The target is the acetolactate synthase 2 small subunit from Echinimonadaceae.

Target sequence: MTTSAQSTASQAGQQHTISIEAQDRPATVERLLRVIRHRGYRLCRMAVESSQEDERIALSVTVASDKSVVLLQNQLSKLVDVSSVEITSAETNPLRISA

Starting nanobody, numbered sequentially along the chain: QVQLQESGGGLVQAGGSLRLSCAASGSIAIIDYVDWDRQAPGKQRELVATIFNNGATDYADSVKGRFTISRDNAKNTVYLQMNSLKPEDTAVYYCNALIETSRGDVNDYWGQGTQVTVSS

Backbone model:
């Protein structure tokens, strides 16, 4: 018997999607991801859109944790080059897995 | 290349004070933030204080008004002044930092931890 796939849904916990606006510098995404990981949030999904005209970057990240997403929002808002951080949804996405 | 060196831990009586230091060395361009975390025996690690590049600070509720995080940019050193210490503050204290090196690499760095013991 192989391991069941139920771990993905059970590990999702409470998921939150956060929208982040920041300056598009080489290290911006790295800073964001390291804070997310270091503060104990599990990254589930990330989308990144850059704007060539105004050197800005928009991220949509979905994280899972037992911790308050508001605490993460406050921490991310204080990072270098971050303009805004908004919590955009709170839902559980039980199975969005591609092989 | 980048290293963090902690100092200042020790044994102190309740009501006393200690100052922890975290000195960063190496080819540093930006220190994005510096945290002090602590972990008491049998407890989860707790974020105690953060100082960000722009000077903003955050504190855990359990230490607000008693602990002050500060930085000396000329020395690349962050301090945690701990006043009115309580036995509940007994823990291993870790500094960690998100640092961009002069070559543009961004990494987290950790000190070894320093023991603070507050006797009643």
């Amino acid at each position: 018997m192989t391991t069941s796939a139920q771990s993905t849904a059970s590990q999702a916990g409470q998921q939150h999607t956060i929208s982040i606006e920041a300056q598009d510098r080489p290290a911006t995404v790295e800073r964001l991801l390291r804070v997310i990981r270091h503060r104990g949030y599990r990254l589930c999904r990330m989308a990144v859109e850059s704007s060539q005209e105004d050197e800005r970057i928009a991220l949509s990240v979905t994280v899972a944790s037992d911790k308050s997403v508001v605490l993460l929002q406050n921490q991310l808002s204080k990072l270098v080059d971050v303009s805004s951080v908004e919590i955009t949804s709170a839902e559980t996405n039980p199975l969005r897995i591609s092989a | 290349q980048v290293q963090l060196q902690e100092s200042g831990g020790g044994l102190v009586q309740a009501g006393g004070s200690l100052r922890l230091s975290c000195a960063a060395s190496g080819s540093i361009a930006i220190i994005d933030y510096v945290d002090w975390d602590r972990q008491a025996p049998g407890k989860q690690r707790e974020l105690v204080a953060t100082i960000f590049n722009n000077g903003a600070t955050d504190y855990a509720d359990s230490v607000k008004g008693r602990f002050t995080i500060s930085r000396d940019n000329a020395k690349n050193t962050v301090y945690l002044q701990m006043n009115s210490l309580k036995p509940e503050d007994t823990a291993v204290y870790y500094c960690n930092a998100l640092i961009e090196t002069s070559r543009g690499d961004v990494n987290d760095y950790w000190g070894q931890g320093t023991q603070v013991t507050v006797s009643s």

All structures and effects described here are computational predictions, and none has been measured experimentally.

## Design 1: Y33F, F52G, T57I and L98W

The combination of Y33F, F52G, T57I and L98W comes out far behind the starting nanobody in the prediction. Originally, binder Y33 in CDR1 rests against target V35, R39 and L79, and L98 in CDR3 against target R31 and R34. In CDR2, F52 covers target Q75, K78 and L79, while T57 only grazes that lysine. The variant cannot be placed reliably, so the missing ring at 52 and the added bulk at 98 are only possible causes.

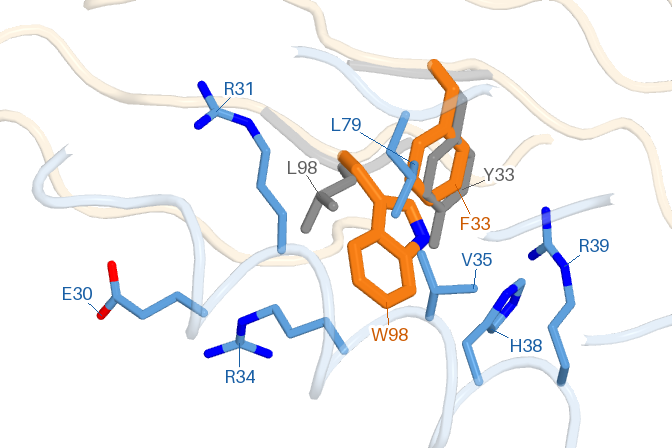
Y33F and L98W overlaid on the starting pose near target R31, R34, V35 and L79, with old side chains in gray, new ones in orange and target residues in blue. Throughout, dashed lines are the polar contacts of just the one model drawn; the text goes by what most predictions agree on, which may be fewer bonds.

## Design 2: D35W and D108Q

Together, D35W and D108Q are predicted to weaken binding greatly. Binder D35 in CDR1 forms a hydrogen bond to target H38 and a salt bridge with target R39, while D108 in CDR3 pairs with target R34 and R37. No dependable pose emerges, but removing both negative charges plausibly leaves the binder less suited to this arginine-rich helix.

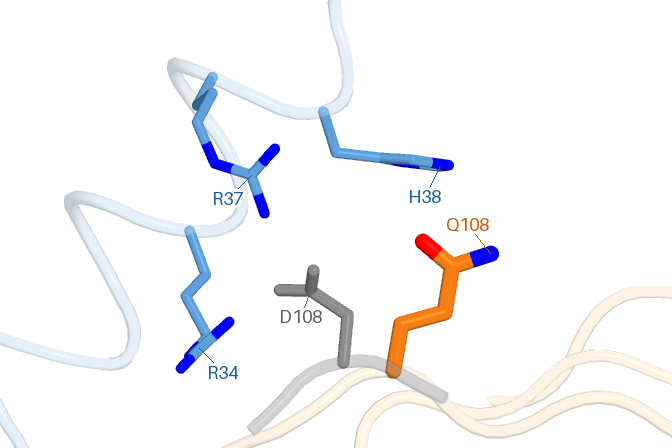
D108Q beside target R34, R37 and H38.

## Design 3: D32G and Y33R

With D32G and Y33R in CDR1, the design falls far behind in the prediction. Binder D32 originally touches target V80 and forms a salt bridge with target R31. Glycine removes that acid, and arginine brings a positive charge to a site beside target R39. Electrostatic mismatch is a reasonable inference, although the new arrangement is uncertain.

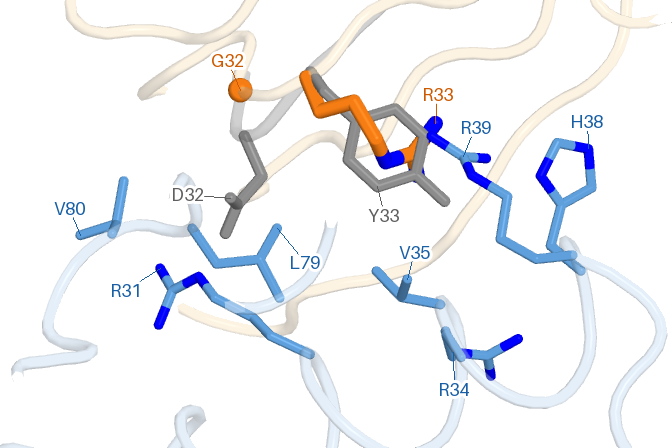
Y33R and D32G overlaid on the starting pose, with target R31, V35, R39, L79 and V80.

## Design 4: L98I and V106P

The CDR3 substitutions L98I and V106P are predicted to weaken binding. In the starting complex, binder V106 touches target A27 and makes a backbone hydrogen bond to target R34, which binder L98 also contacts. Proline restricts the backbone and isoleucine branches closer to it than leucine does, so either could disturb this fit. The model is too uncertain to distinguish them.

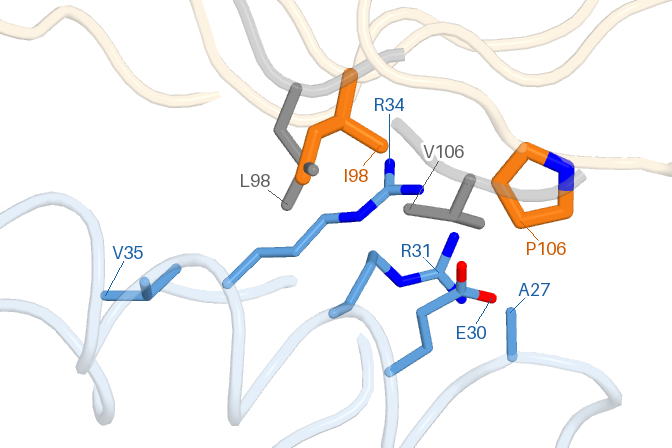
V106P and L98I near target A27, R31 and R34.

## Design 5: D32T and Y33N

A large loss of predicted binding follows D32T and Y33N. Threonine cannot reproduce the aspartate's salt bridge with target R31, and asparagine offers much less nonpolar surface than tyrosine to target V35 and L79. Both losses may matter, though the variant has no trustworthy pose in which to examine them.

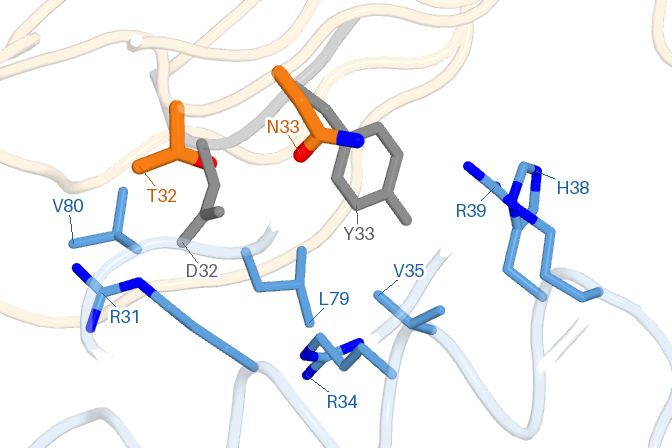
Y33N and D32T superimposed on the starting pose, with target R31, V35, L79 and V80.

## Design 6: I30L, D32R, D35Q and E100L

Introducing I30L, D32R, D35Q and E100L puts the design far behind in the prediction. Binder I30 in CDR1 is peripheral, but the acids all form salt bridges: D32 with target R31, D35 with target R39, and E100 in CDR3 with target R25 and R31. Reversing one charge and neutralizing the others probably erodes complementarity to this basic surface. The new contacts remain unresolved.

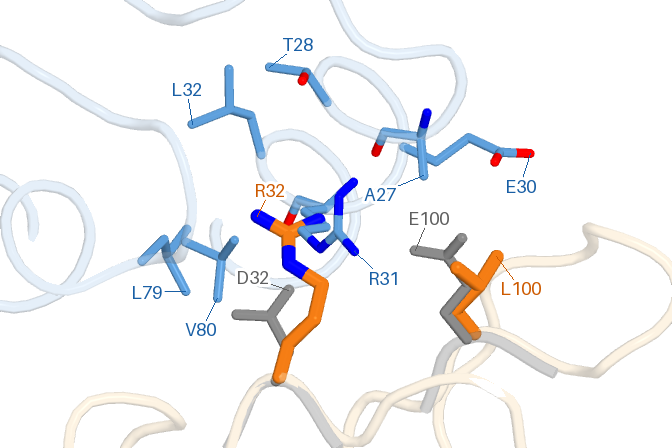
D32R and E100L overlaid on the starting pose near target A27, R31 and V80.

## Design 7: Y33Q

On its own, Y33Q is predicted to weaken binding. A flexible, polar amide replaces the ring that lies against target V35, R39 and L79. Although the variant's placement is unreliable, this isolated substitution suggests that the valine and leucine prefer a nonpolar partner.

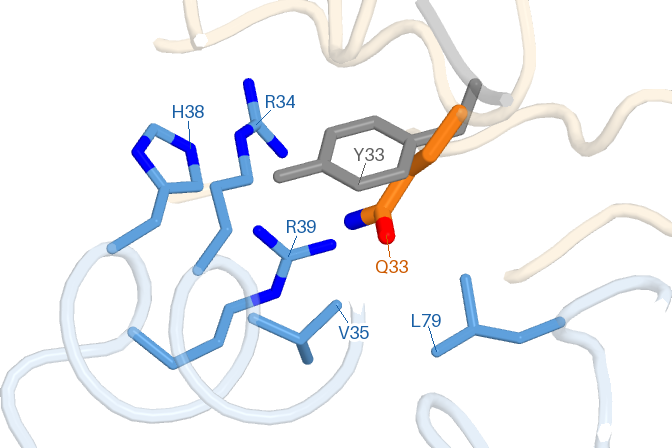
Y33Q facing target V35, R39 and L79.

## Design 8: V106Q

The single substitution V106Q comes out behind in the prediction. Valine offers a compact hydrocarbon surface to target A27, and the polar end of glutamine may serve that contact less well. Without a credible pose, the fate of the backbone hydrogen bond to target R34 is unknown.

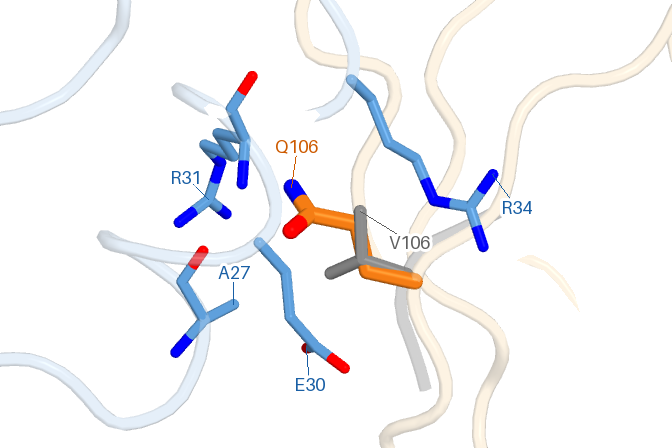
V106Q superimposed on the starting pose beside target A27, E30, R31 and R34.

## Design 9: D35N and E100Q

Converting two acids to amides, D35N and E100Q, is predicted to weaken binding. The amides keep roughly the same shape and can still form hydrogen bonds, but cannot sustain the salt bridges to target R39, R25 and R31. This points to a role for charge at one or both positions, although no reliable complex is obtained.

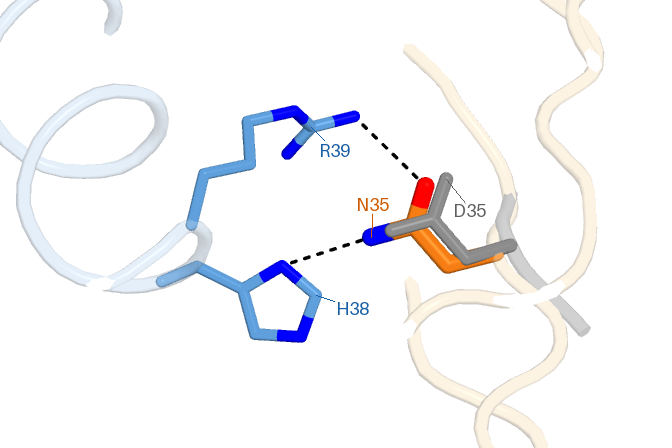
D35N next to target H38 and R39.

## Design 10: F52N

F52N alone leaves the design far behind in the prediction, and the starting nanobody remains the current lead. The phenylalanine ring spans target Q75, K78 and L79, a surface that a short, polar asparagine is unlikely to cover. The variant's position is uncertain, but the result suggests that broad packing here is important.

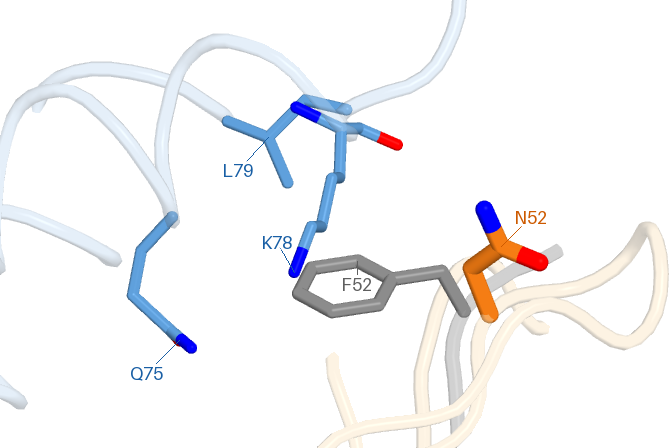
F52N overlaid on the starting pose, with target Q75, K78 and L79.

## Design 11: F52Y and D108T

The pair F52Y and D108T comes out ahead in the prediction and becomes the current lead. Binder Y52 keeps an aromatic ring against target Q75 and K78, though it no longer contacts target L79. Binder T108 gives up the salt bridges to target R34 and R37 and only brushes the helix. The contact of framework L47 with target R39 and the hydrogen bond from binder D58 to target Q75 also disappear. These losses do not explain the improvement, and neither substitution can be credited separately.

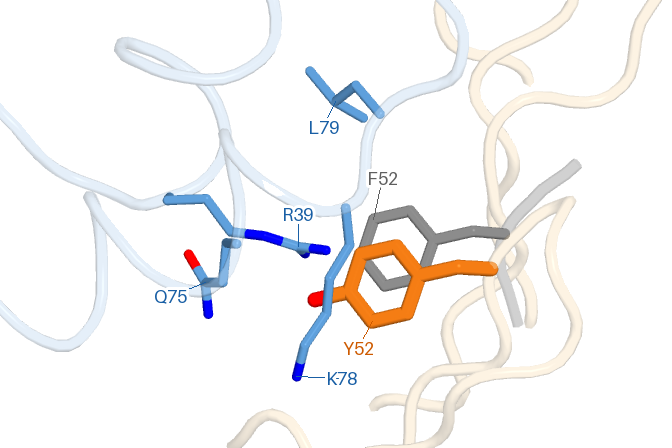
F52Y among target R39, Q75, K78 and L79.

## Design 12: D35S, N96W, V106L and T108D

Applied to the current lead, D35S, N96W, V106L and T108D are predicted to strengthen binding. Binder S35 keeps the hydrogen bond to target H38 but loses the salt bridge with target R39, which the binder's framework D37 takes up. In CDR3, W96 lies against target H38 where asparagine made a hydrogen bond, L106 extends its packing to target E30 and R34, and the restored D108 again pairs with target R34 and R37.

Elsewhere, binder Y33 trades target R39 for contact and a hydrogen bond with target Q75, and binder E100 loses target R25. Wider packing and recovered charge pairing may together account for the gain. All four substitutions are carried forward with Y52.

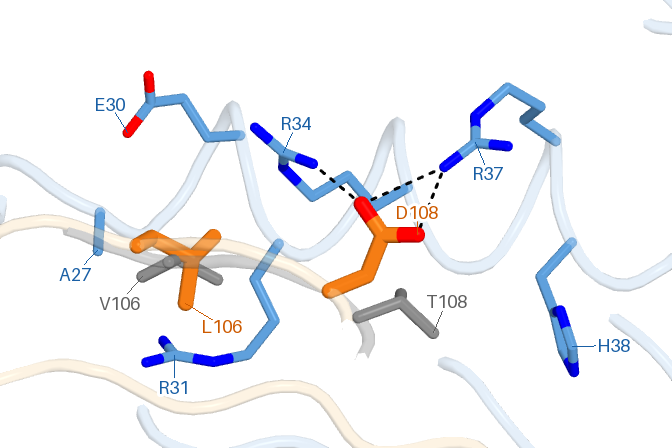
V106L and T108D along target A27, E30, R31, R34 and R37.

## Design 13: Y52A

Y52A is predicted to weaken binding sharply relative to the current lead. There, the tyrosine reaches target Q75, K78 and L79, whereas alanine reaches only the lysine. New contacts from binder W96 to target V35 and H38 do not compensate. As with F52N, the likely cause is the loss of a broad aromatic surface.

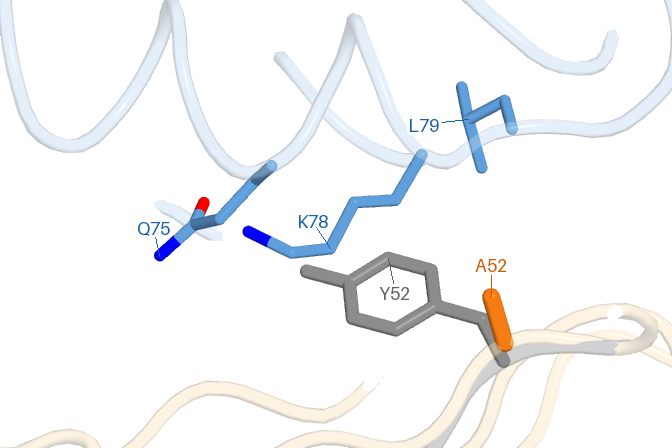
Y52A opposite target Q75, K78 and L79.

## Design 14: D32K

The charge reversal D32K falls far behind in the prediction. Binder D32 lies against target R31 in the current lead, so lysine would bring like charges together. Repulsion is an inference, since the variant cannot be positioned with confidence, but it agrees with the poor showing of the earlier combinations that remove this aspartate.

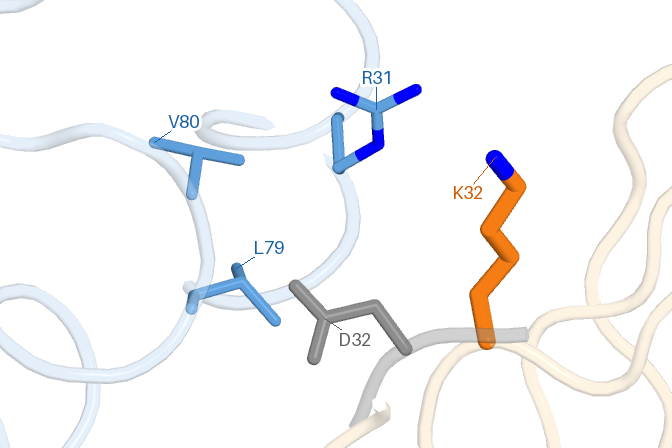
D32K near target R31, L79 and V80.

## Design 15: Y33F, Y52F, W96N and L98M

Predicted binding is much weaker with Y33F, Y52F, W96N and L98M. Binder F33 retains target V35 and L79 but loses target Q75, binder F52 no longer reaches target L79, and N96 makes no lasting contact where tryptophan covered target H38. Binder S35 also loses its hydrogen bond to that histidine, while M98 preserves the leucine's contacts. The losses may be cumulative, outweighing a regained hydrogen bond from binder D58 to target Q75.

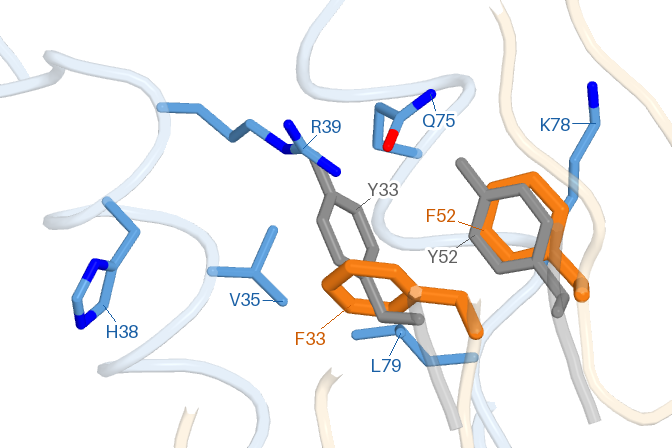
Y33F and Y52F with target V35, Q75, K78 and L79.

## Design 16: I30V, D32G, Y52P and D58F

The design carrying I30V, D32G, Y52P and D58F comes out far behind in the prediction. Binder I30 has no stable contact to lose, but the other substitutions remove the acid beside target R31, the ring at position 52 and the salt bridge from D58 in CDR2 to target K78. Any of these could contribute, and the modelled complex is too uncertain to apportion the effect.

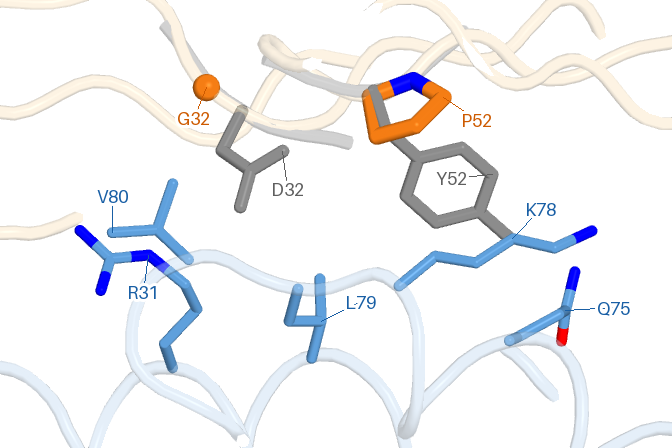
Y52P and D32G overlaid on the current lead's pose, with target R31, Q75, K78, L79 and V80.

## Design 17: Y33F, S35D, Y52F and A56T

Combining Y33F, S35D, Y52F and A56T is predicted to weaken binding greatly. Binder D35 regains its salt bridge with target R39, but framework D37 and L47 both lose that arginine. In CDR2, T56 touches target K78 as alanine did. As in design 15, binder F33 loses target Q75 and binder F52 loses target L79. The recurrence casts suspicion on the paired phenylalanines, although neither design isolates them.

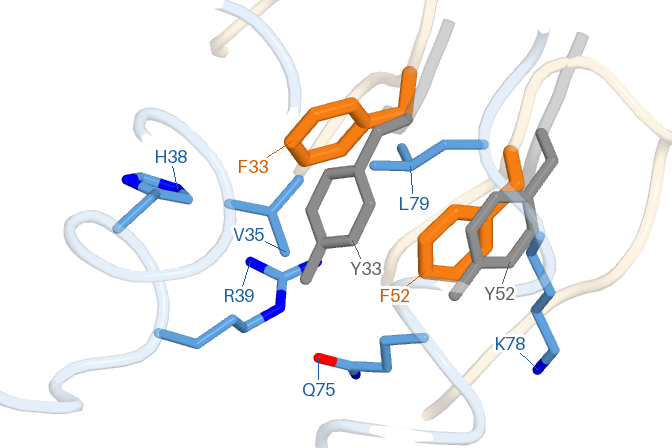
Y33F and Y52F near target V35, R39, Q75, K78 and L79.

## Design 18: N53K and D108E

N53K with D108E comes out behind the current lead in the prediction. Binder K53 in CDR2 still touches target V80, and E108 keeps the salt bridges to target R34 and R37. Binder L98 loses target R31, while binder D37 and the backbone of T57 gain hydrogen bonds to target H38 and K78, respectively. These mixed changes offer no clear explanation.

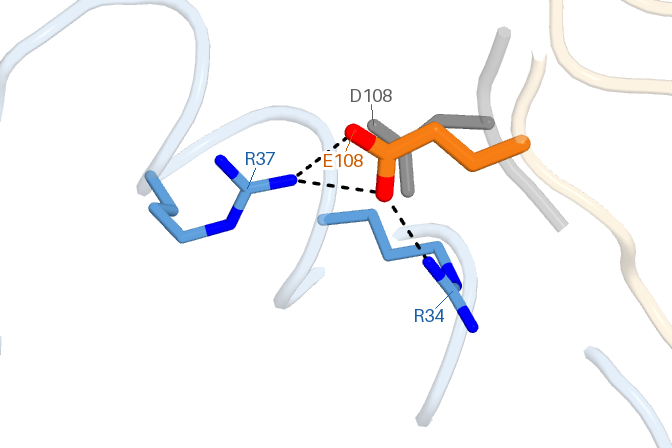
D108E beside target R34 and R37.

## Design 19: Y33P

Y33P is predicted to strengthen binding and is retained. Proline keeps the nonpolar contact with target V35 and L79 while giving up target Q75, so the tyrosine's hydrogen bond appears dispensable. Nearby, binder D32 gains a backbone hydrogen bond to target R31. Binder S35 switches from target H38 to R39, binder D37 exchanges its salt bridge for a hydrogen bond to target H38, and binder L106 loses its backbone hydrogen bond to target R34. The compact, rigid ring may help CDR1 settle against the helix while supplying hydrophobic contact that glutamine provides less well.

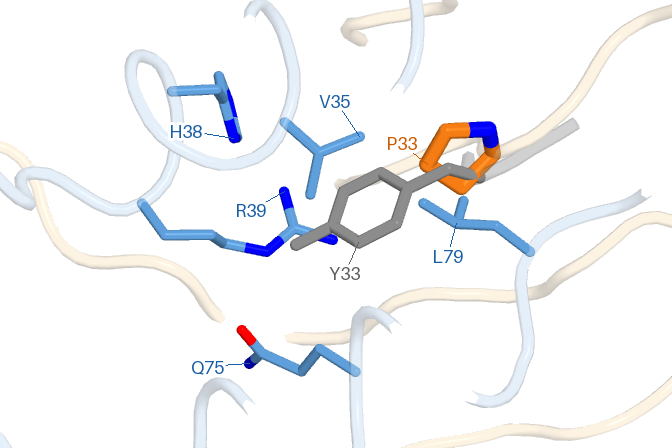
Y33P with target V35, H38, R39, Q75 and L79.

## The resulting design and the target's preferences

Design 19 is the best overall and comes out far ahead of the starting nanobody in the prediction, with a confidently modelled interface. It carries Y33P, D35S, F52Y, N96W and V106L.

Final sequence: QVQLQESGGGLVQAGGSLRLSCAASGSIAIIDPVSWDRQAPGKQRELVATIYNNGATDYADSVKGRFTISRDNAKNTVYLQMNSLKPEDTAVYYCWALIETSRGDLNDYWGQGTQVTVSS

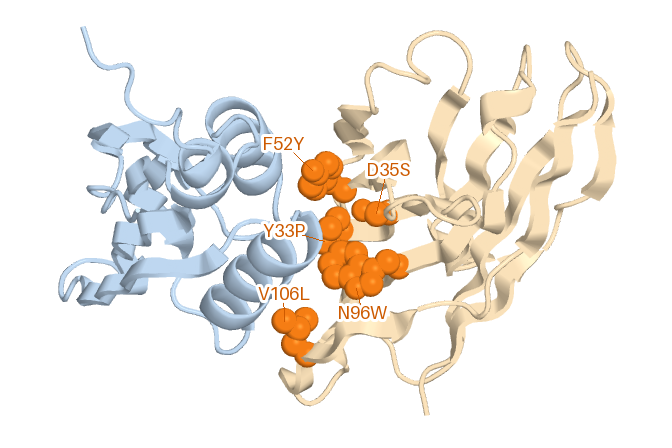
The whole final complex, with the target in pale blue, the binder in pale orange and side chains that differ from the start as orange spheres.

The predictions favor a binder that meets this basic surface with acidic side chains. Binder E100 pairs with target R25 and R31, D108 with target R34 and R37, and D58 with target K78, while D32 sits beside target R31. Not every acid is required, since improved designs include serine at binder position 35 or threonine at 108.

Between these charges, the predictions favor close packing: an aromatic ring at binder position 52 against target Q75, K78 and L79, and proline at 33 against target V35 and L79. Binder W96, L98 and L106 cover the target helix from A27 to H38, although their individual contributions are less certain. The changes to avoid, on this computed evidence, are a positive charge at binder position 32, a small side chain at 52, a polar amide at 33 or 106, and the removal of several interface acids at once.